An asparagine in a loop of DaaF, the F1845 fimbrial adhesin operon regulatory protein of Escherichia coli, lay where the heavy and light chains of an antibody Fv met on its surface. All structures here were computed, and the effect of each substitution was inferred from prediction, not measured.

Target: MKINKLTLNERKNDILSYFGEINAPCRTSEVAEHLGVSAYQARHYLQCLEKEGKIKRSPVRRGASTLWEISSIPP

Starting Fv: VH: EVQLVQSGAEVKKPGSSVKVSCKASGGTYNGYTISWVRQAPGQGLEWMGAIGRITKKANYAQKFQGRVTITADESTSTAYMELSSLRSEDTAVYYCARKEWYQYALEYWGQGTLVTVSS VL: NFMLTQPHSVSESPGKTVTISCTRSSGSDWAKYLQWYQQRPGSAPTTVIYEGNKRSSGVPDRFSGSIDSSSNSASLTISGLKTEDEADYYCQSTDVIDKTWVFGGGTKLTVL

The predicted pose of the binder on its target:
């Protein structure tokens, strides 16, 4: 659906800008707070970006929580 | 390539405020942050806070929360750090430093700005 | 919330190898978020090592970084020590909870 696709792309771009300017990897809940959406919605966006190769899971854990970060682009 | 040029040295009285500028030149548009790091005479580096270029969201070390304000002006590619209620222990060299979007290192550093707080 | 502890000073002769430690007070798996900076007198710091063990552009390969998980510490190793390596060295890492950065206290390297 066109409206949902535009909203999805806008959310993805917002996430990528956020990650490009943060000082650390983030929990799903922190991304949800930044976007103003539910944790379920934030996880969906992050999983989509992960499949696209734009976001990855950090090797660092905080307890059981998954941390996300932008995928590096080699120079 | 990327250069960070800071405003000149300042002498301030206790209780006043100082605002240091950091102008970026060179490089390309992508998300990056400007951190502010200070160093008192003979002492180590101390991270004060940072601001993201695109998001303009600032983040502060707990020690400086309430006294420091970090801002950015996109049109001039300039970041600012304002420290209020100055005390003699705030005498230091204040550096700005830039983190690129793809890593966690402060890759580019300004020349430093000496702020002297004396009565 | 954590602290990064470095020895105050280290010294060694030219041509030898020196190791500077950086111990984190708490947490684990922090190697990717660890940097080392060099600061010569009167100058701004420069990045030497980033993400635990990667050298910045122009840094000689006699500089290396490593992590020892068993002691929760990182090390900067400089082999073939030169007088120009005399500087202050700082480790720095990220508090992934607070999104704040923490510097170690710094180590003065003297080359005798």
């Amino acid at each position: 659906m066109k409206i949902n696709k535009l909203t999805l792309n806008e959310r993805k771009n917002d996430i990528l800008s956020y990650f490009g300017e943060i000082n650390a990897p983030c929990r799903t809940s922190e991304v949800a707070e930044h976007l103003g959406v539910s944790a379920y919605q934030a996880r969906h966006y992050l999983q989509c970006l992960e499949k696209e190769g734009k976001i990855k899971r950090s090797p660092v854990r905080r307890g059981a929580s998954t941390l996300w970060e932008i995928s590096s682009i080699p120079p | 390539e990327v250069q960070l040029v800071q405003s000149g040295a300042e002498v301030k009285k206790p209780g006043s405020s100082v605002k240091v500028s950091c102008k970026a030149s060179g490089g390309t548009y992508n998300g990056y942050t400007i951190s502010w790091v200070r160093q008192a005479p003979g002492q180590g580096l101390e991270w004060m806070g940072a601001i993201g270029r695109i998001t303009k969201k600032a983040n502060y070390a707990q020690k400086f929360q309430g006294r420091v304000t970090i801002t950015a002006d996109e049109s001039t590619s300039t970041a600012y750090m304002e420290l209020s209620s100055l005390r003699s222990e705030d005498t230091a060299v204040y550096y700005c430093a830039r983190k690129e979007w793809y890593q966690y290192a402060l890759e580019y550093w300004g020349q430093g700005t000496l702020v002297t707080v004396s009565s | 919330n954590f602290m990064l502890t470095q020895p105050h000073s280290v010294s060694e002769s030219p041509g030898k190898t020196v190791t500077i430690s950086c111990t984190r007070s708490s947490g684990s798996d922090w190697a990717k978020y660890l940097q080392w900076y060099q600061q010569r007198p009167g100058s701004a710091p420069t990045t030497v090592i980033y993400e635990g063990n990667k050298r910045s552009s122009g840094v000689p390969d006699r500089f290396s970084g490593s992590i020892d998980s068993s002691s929760n510490s990182a090390s900067l190793t400089i082999s073939g020590l030169k007088t120009e390596d005399e500087a202050d060295y700082y480790c720095q890492s990220t508090d992934v909870i607070d999104k704040t950065w923490v510097f170690g206290g710094g180590t003065k390297l003297t080359v005798l």

Numbering runs sequentially along each chain. Binder residues are marked heavy or light, and unmarked residues belong to the target. At the start, heavy Y104, light T94 and light W101 surrounded the asparagine, N23. Heavy T55 hydrogen-bonded to E21, heavy Y104 and light Y33 did so to E69, and light K99 formed a salt bridge with E30. Each step was made on the best design so far, called the parent.

## Step 1: Heavy 53

Heavy R53→K exchanged cations at a CDR-H2 position with no steady target contact. The short version: likely no change in binding. The lysine grazed E21 and the pose shifted, apparently trading contacts of similar worth. The parent was kept.

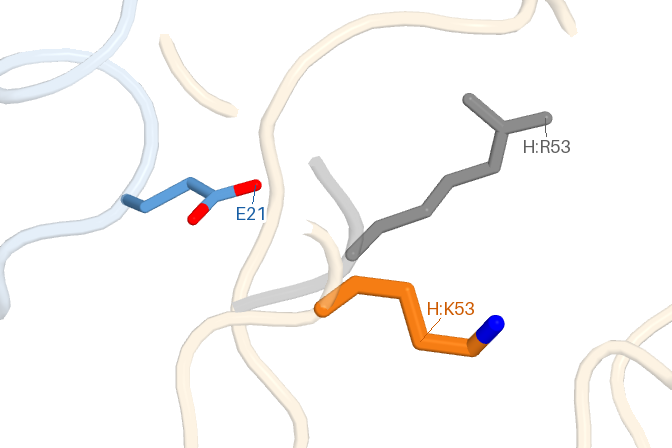
Heavy R53→K is shown beside E21, with the old side chain gray, the new one orange and the target blue. These views use one predicted model apiece and draw its polar contacts as dashes; only those that persist from model to model count as bonds in the text.

## Step 2: Heavy 32, 53, 57 and light 96

Heavy Y32→N and heavy R53→H changed unengaged residues, while heavy K57→Y and light V96→Y changed ones that brushed H34 and A24/P25, respectively. The binder ended up with about the same predicted affinity. Heavy Y57 lay against E21 and H34, and light Y96 against A24, but heavy T55 lost its bond to E21, perhaps offsetting them. None was retained.

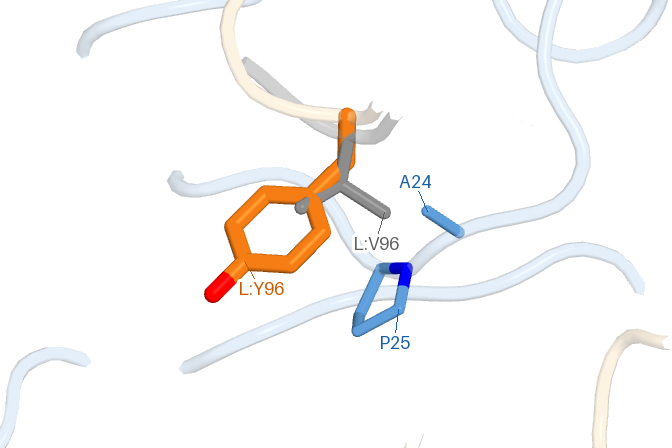
Light V96→Y is shown by A24 and P25, with the old binder overlaid on the new pose.

## Step 3: Heavy 104

Heavy Y104→H replaced the CDR-H3 tyrosine that covered N23 and A24 and hydrogen-bonded to E69. Following this substitution, predicted binding was reduced. The variant could not be placed reliably, but histidine may be too short to span both sites. The tyrosine stayed.

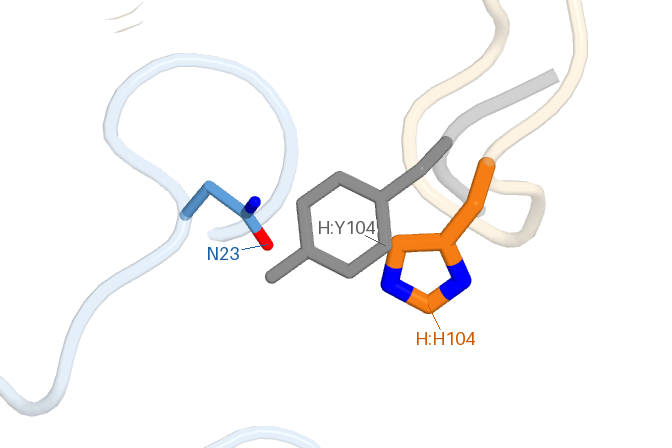
Heavy Y104→H is shown by N23, with the old binder overlaid on the new pose.

## Step 4: Heavy 101 and light 101

Heavy W101→S and light W101→Q removed tryptophans that rested on I70 and N23, respectively. What happened to modelled binding was that it went up, and this variant became the parent. In a shifted pose, heavy S101 met G20 and heavy Y102 settled against G20 and I70, while light Q101 made no lasting contact. Less bulk may have let CDR-H3 reseat, though neither substitution was tested alone.

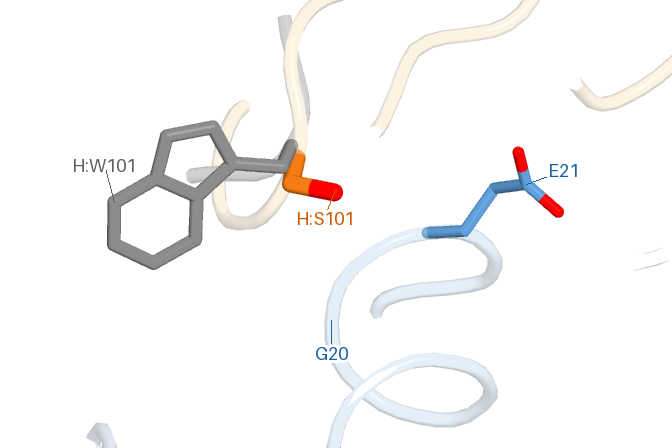
Heavy W101→S is shown by G20 and E21, with the old binder overlaid on the new pose.

## Step 5: Heavy 102

Heavy Y102→H altered a CDR-H3 residue that touched G20 and I70, bonded to the L16 backbone, and used its own backbone to bond to G20 and N23. It seemed to leave predicted affinity intact. Histidine kept the G20 and I70 contacts, suggesting that the others added little. The parent stood.

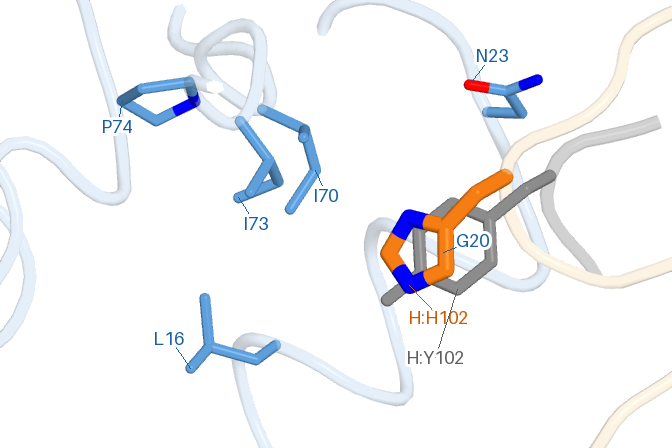
Heavy Y102→H is shown among L16, G20, N23 and I70.

## Step 6: Heavy 31, 99 and light 30, 101

Heavy G31→S, heavy K99→R, light W30→Y and light Q101→F came together. Of the old residues only the lysine, in CDR-H3, held the target, through the E21 backbone. The short version: likely better binding, and a new parent.

The pose shifted, and heavy R99 hydrogen-bonded to N23 and the backbones of G20 and I22, as suits a guanidinium group with several donors. Heavy S31 bonded to E21, light Y30 lay on P59 and V60, and light F101 covered N23. Any of these could have contributed.

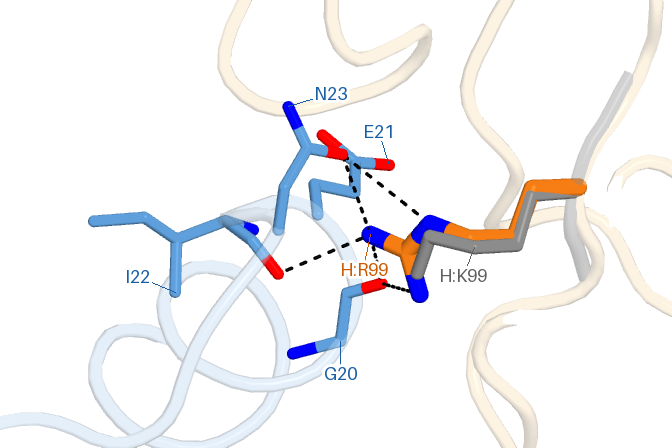
Heavy K99→R is shown along G20 to N23, with the old binder overlaid on the new pose.

## Step 7: Heavy 31

Heavy S31→N enlarged the CDR-H1 residue bonded to E21. The binder ended up binding slightly worse in the prediction, so serine stayed. Asparagine kept that bond and added contacts with S17 and G20, but heavy I54 and heavy T55 came off S17. It may have gained ground at its neighbours' expense.

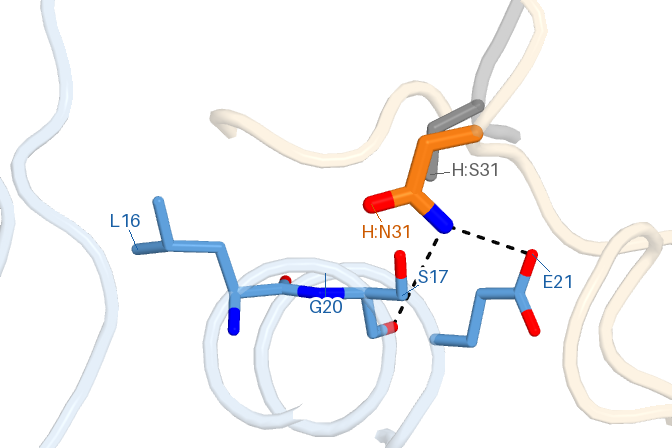
Heavy S31→N is shown beside S17, G20 and E21.

## Step 8: Light 96

Light V96→F replaced a CDR-L3 valine touching A24, P25, V60 and R62. Following the substitution, computed binding was enhanced, and the variant became the parent. Phenylalanine contacted only P25 and V60. Its broad ring probably covered this nonpolar patch better than valine had.

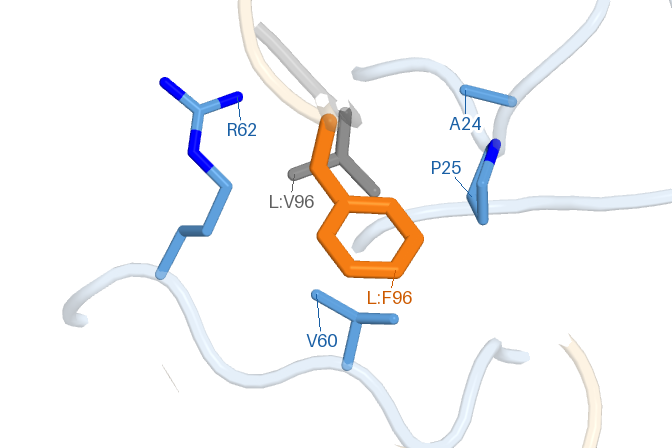
Light V96→F is shown with A24, P25, V60 and R62.

## Step 9: Heavy 99 and light 97

Heavy R99→S removed the arginine bonded to G20, I22 and N23, and light I97→Q replaced an isoleucine lying against R62. What happened to predicted binding was that it went down, and the parent stood. Serine had no stable contact and glutamine only skimmed R62. The lost hydrogen bonds were the likelier cause, though the effects were not separated.

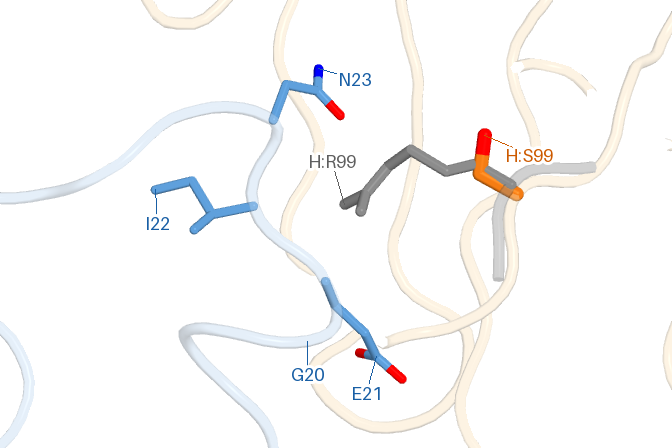
Heavy R99→S is shown along G20 to N23.

## Step 10: Heavy 57, 99 and light 32, 95

Heavy R99→S again removed the arginine at G20, I22 and N23. With it came heavy K57→I and light D95→E, at residues grazing H34 and A24, and light K32→Y, at a lysine paired with E69 near K56. The set seemed to diminish predicted affinity greatly and was dropped. Heavy I57 reached Y18, light Y32 moved to P59 and V60, and light E95 remained marginal. These contacts apparently could not replace the lost polar ones.

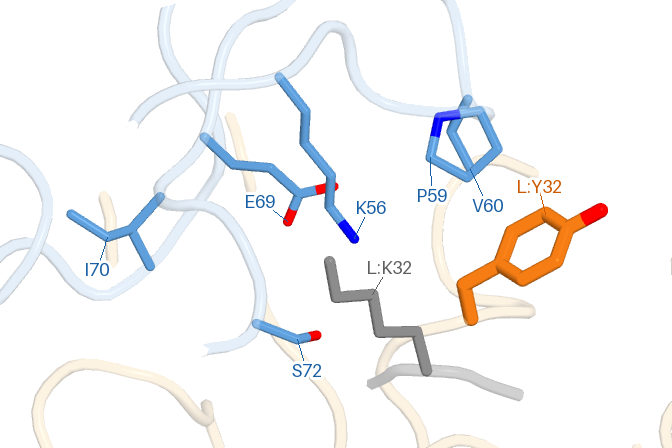
Light K32→Y is shown among K56, P59, V60 and E69.

## Step 11: Heavy 99 and light 30, 99, 101

Heavy R99→K and light F101→L altered partners of N23, light Y30→W the ring on P59 and V60, and light K99→R the lysine that crossed I22, A24 and C26 to E30. The short version: likely much worse binding, with the parent unchanged. Heavy K99 bonded only to G20, light L101 hardly reached N23, and light W30 disengaged. Light R99 kept the salt bridge but left I22 and C26, and heavy Y104 lost its bond to E69. Conservative changes plausibly added up to a poor fit.

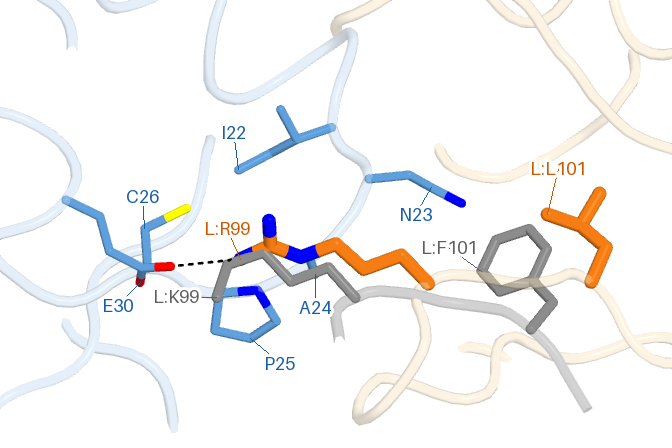
Light K99→R and light F101→L are shown with I22 to C26 and E30.

## Step 12: Heavy 99, 102 and light 30, 33

Heavy R99→V replaced the arginine at G20, I22 and N23, and heavy Y102→I a ring now loosely near I70 to P75. Light Y30→L and light Y33→R replaced tyrosines on V60, the latter also touching P25 and bonding to S58 and E69. The binder ended up with far weaker predicted binding and was set aside. No dependable pose emerged, so contacts could not apportion the loss.

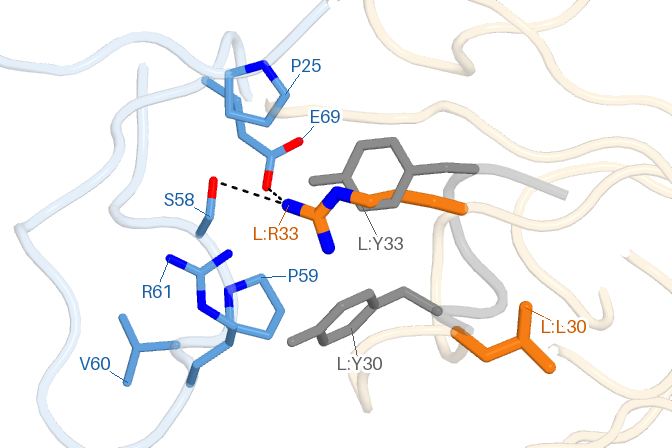
Light Y33→R and light Y30→L are shown with P25, S58 to R61 and E69.

## Step 13: Light 97

Light I97→S shortened the CDR-L3 residue resting on R62. Following this, predicted binding was essentially unaltered, and the parent stayed. Serine scarcely reached R62, so that contact appeared dispensable, pointing to heavy R99 as the main loss in step 9.

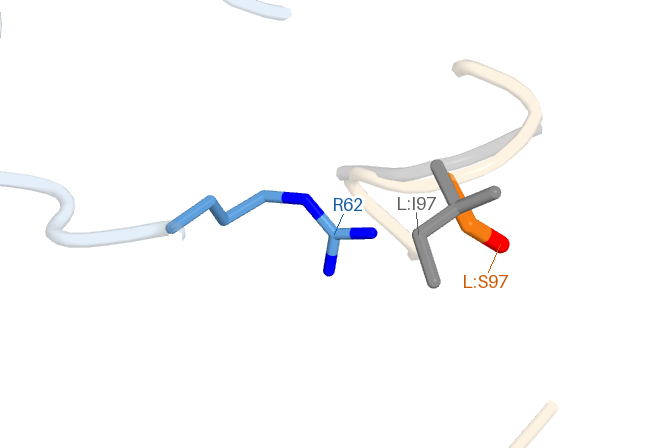
Light I97→S is shown beside R62.

## Step 14: Light 30

Light Y30→W replaced the CDR-L1 tyrosine that lay on P59 and V60 and bonded to the R61 backbone. What happened to modelled binding was that it stayed put, as did the parent. Tryptophan found no steady contact, and light K32 lost its salt bridge to E69, suggesting that neither interaction was essential.

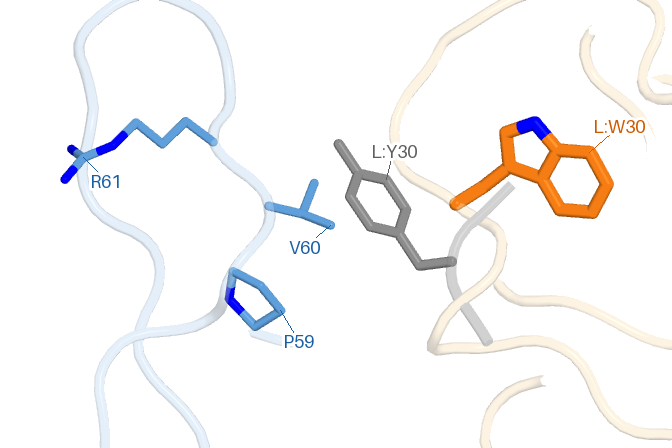
Light Y30→W is shown with P59, V60 and R61.

## Step 15: Light 101

Light F101→L replaced the CDR-L3 ring against N23. It seemed to diminish predicted affinity, and phenylalanine was kept. Leucine still touched N23, so that contact alone did not explain the result. A flat ring may fit the amide better than a branched chain does.

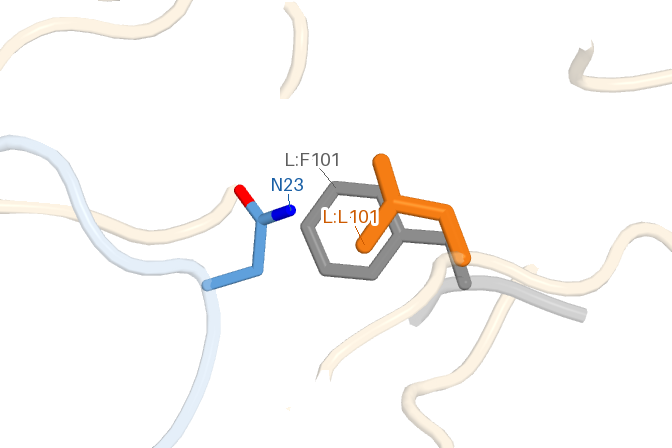
Light F101→L is shown beside N23.

## Step 16: Light 30 again

Light Y30→A removed the ring that met P59, V60 and R61. The short version: likely no change in binding, and no new parent. Alanine only brushed V60, which light S28 now contacted. Together with step 14, this suggested a tolerant position.

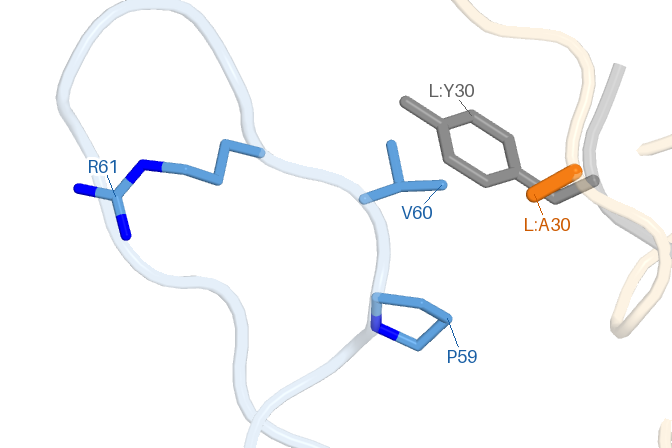
Light Y30→A is shown with P59, V60 and R61.

## Step 17: Heavy 33, 99 and light 32, 101

Heavy T33→S changed a contact with E21, light K32→Y one with E69, and heavy R99→K and light F101→M contacts around N23. The binder ended up binding worse in the model and was not kept. Heavy S33 and light M101 retained their partners, light Y32 turned to P59 and V60, and heavy K99 bonded only to G20. A looser hold around N23 was a plausible cause.

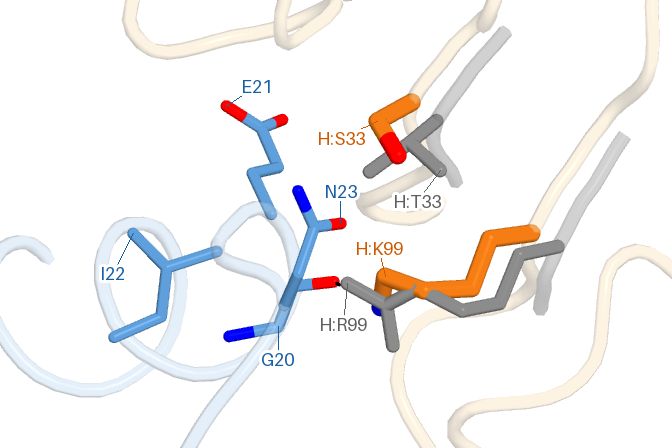
Heavy R99→K and heavy T33→S are shown along G20 to N23.

## Step 18: Heavy 57, 99 and light 32, 96

Heavy K57→I, heavy R99→K, light K32→Y and light F96→V changed residues facing H34, the G20 to N23 stretch, E69 and the P25/V60 patch, respectively. Following these, predicted binding was reduced, and the parent stood. Heavy I57 met Y18 and light Y32 bonded to K56, but heavy K99 held only G20, and light V96 touched A24 and P25 without V60. These reversions probably outweighed the new contacts.

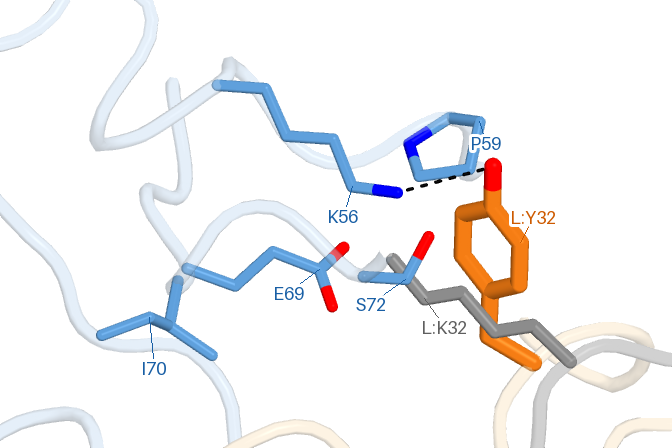
Light K32→Y is shown among K56, P59 and E69.

## Step 19: Heavy 32, 53 and light 96, 99

Heavy Y32→H and heavy R53→Y changed residues beside E21, light F96→Y the ring on P25 and V60, and light K99→T the partner of E30. What happened to predicted binding was that it fell sharply. The heavy positions kept their contacts, but light Y96 left P25, and light T99 lost I22, C26 and the salt bridge. Short, neutral threonine and a hydroxyl at a nonpolar patch were both suspects, though neither was isolated.

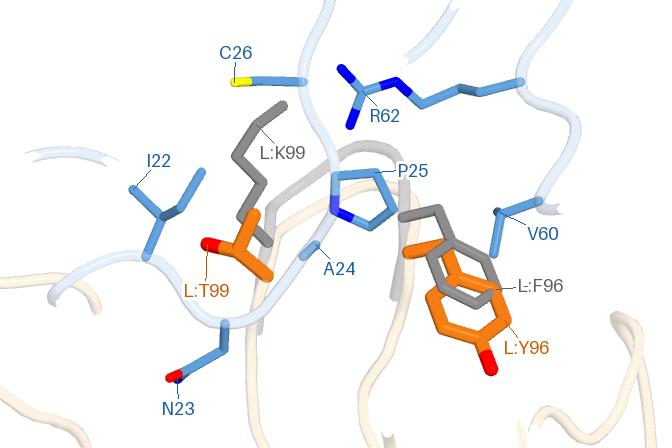
Light K99→T and light F96→Y are shown with I22 to C26, V60 and R62.

## What the predictions favored

The best design was that of step 8, predicted to bind far better than the start. It carried heavy G31→S, heavy K99→R, heavy W101→S, light W30→Y, light V96→F and light W101→F.

Final Fv: VH: EVQLVQSGAEVKKPGSSVKVSCKASGGTYNSYTISWVRQAPGQGLEWMGAIGRITKKANYAQKFQGRVTITADESTSTAYMELSSLRSEDTAVYYCARRESYQYALEYWGQGTLVTVSS VL: NFMLTQPHSVSESPGKTVTISCTRSSGSDYAKYLQWYQQRPGSAPTTVIYEGNKRSSGVPDRFSGSIDSSSNSASLTISGLKTEDEADYYCQSTDFIDKTFVFGGGTKLTVL

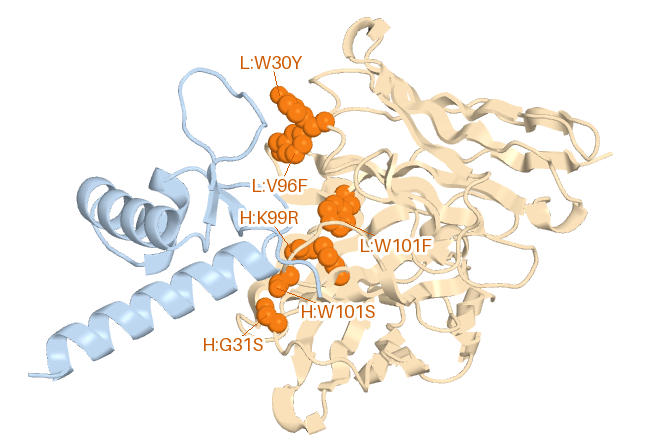
The final complex is shown with the target pale blue, the binder pale orange and side chains differing from the start as orange spheres.

The predictions favored a binder that enclosed the target from G20 to P25. That meant arginine at heavy 99 to bond to the backbone and N23, phenylalanine at light 101 against N23, tyrosine at heavy 104 reaching from N23 to E69, and phenylalanine at light 96 across P25 and V60. Serine was slightly preferred to asparagine at heavy 31, where it joined CDR-H2 around E21. With less certainty, since they changed only in groups, the predictions also favored a small residue at heavy 101, lysine at light 99 for E30, and tyrosine at light 33 for S58 and E69.

Light 30, light 97, heavy 53 and heavy 102 tolerated the single substitutions tried. The changes to avoid were those that shortened heavy 99 or heavy 104, or traded the ring at light 101 for an aliphatic chain, however conservative they looked.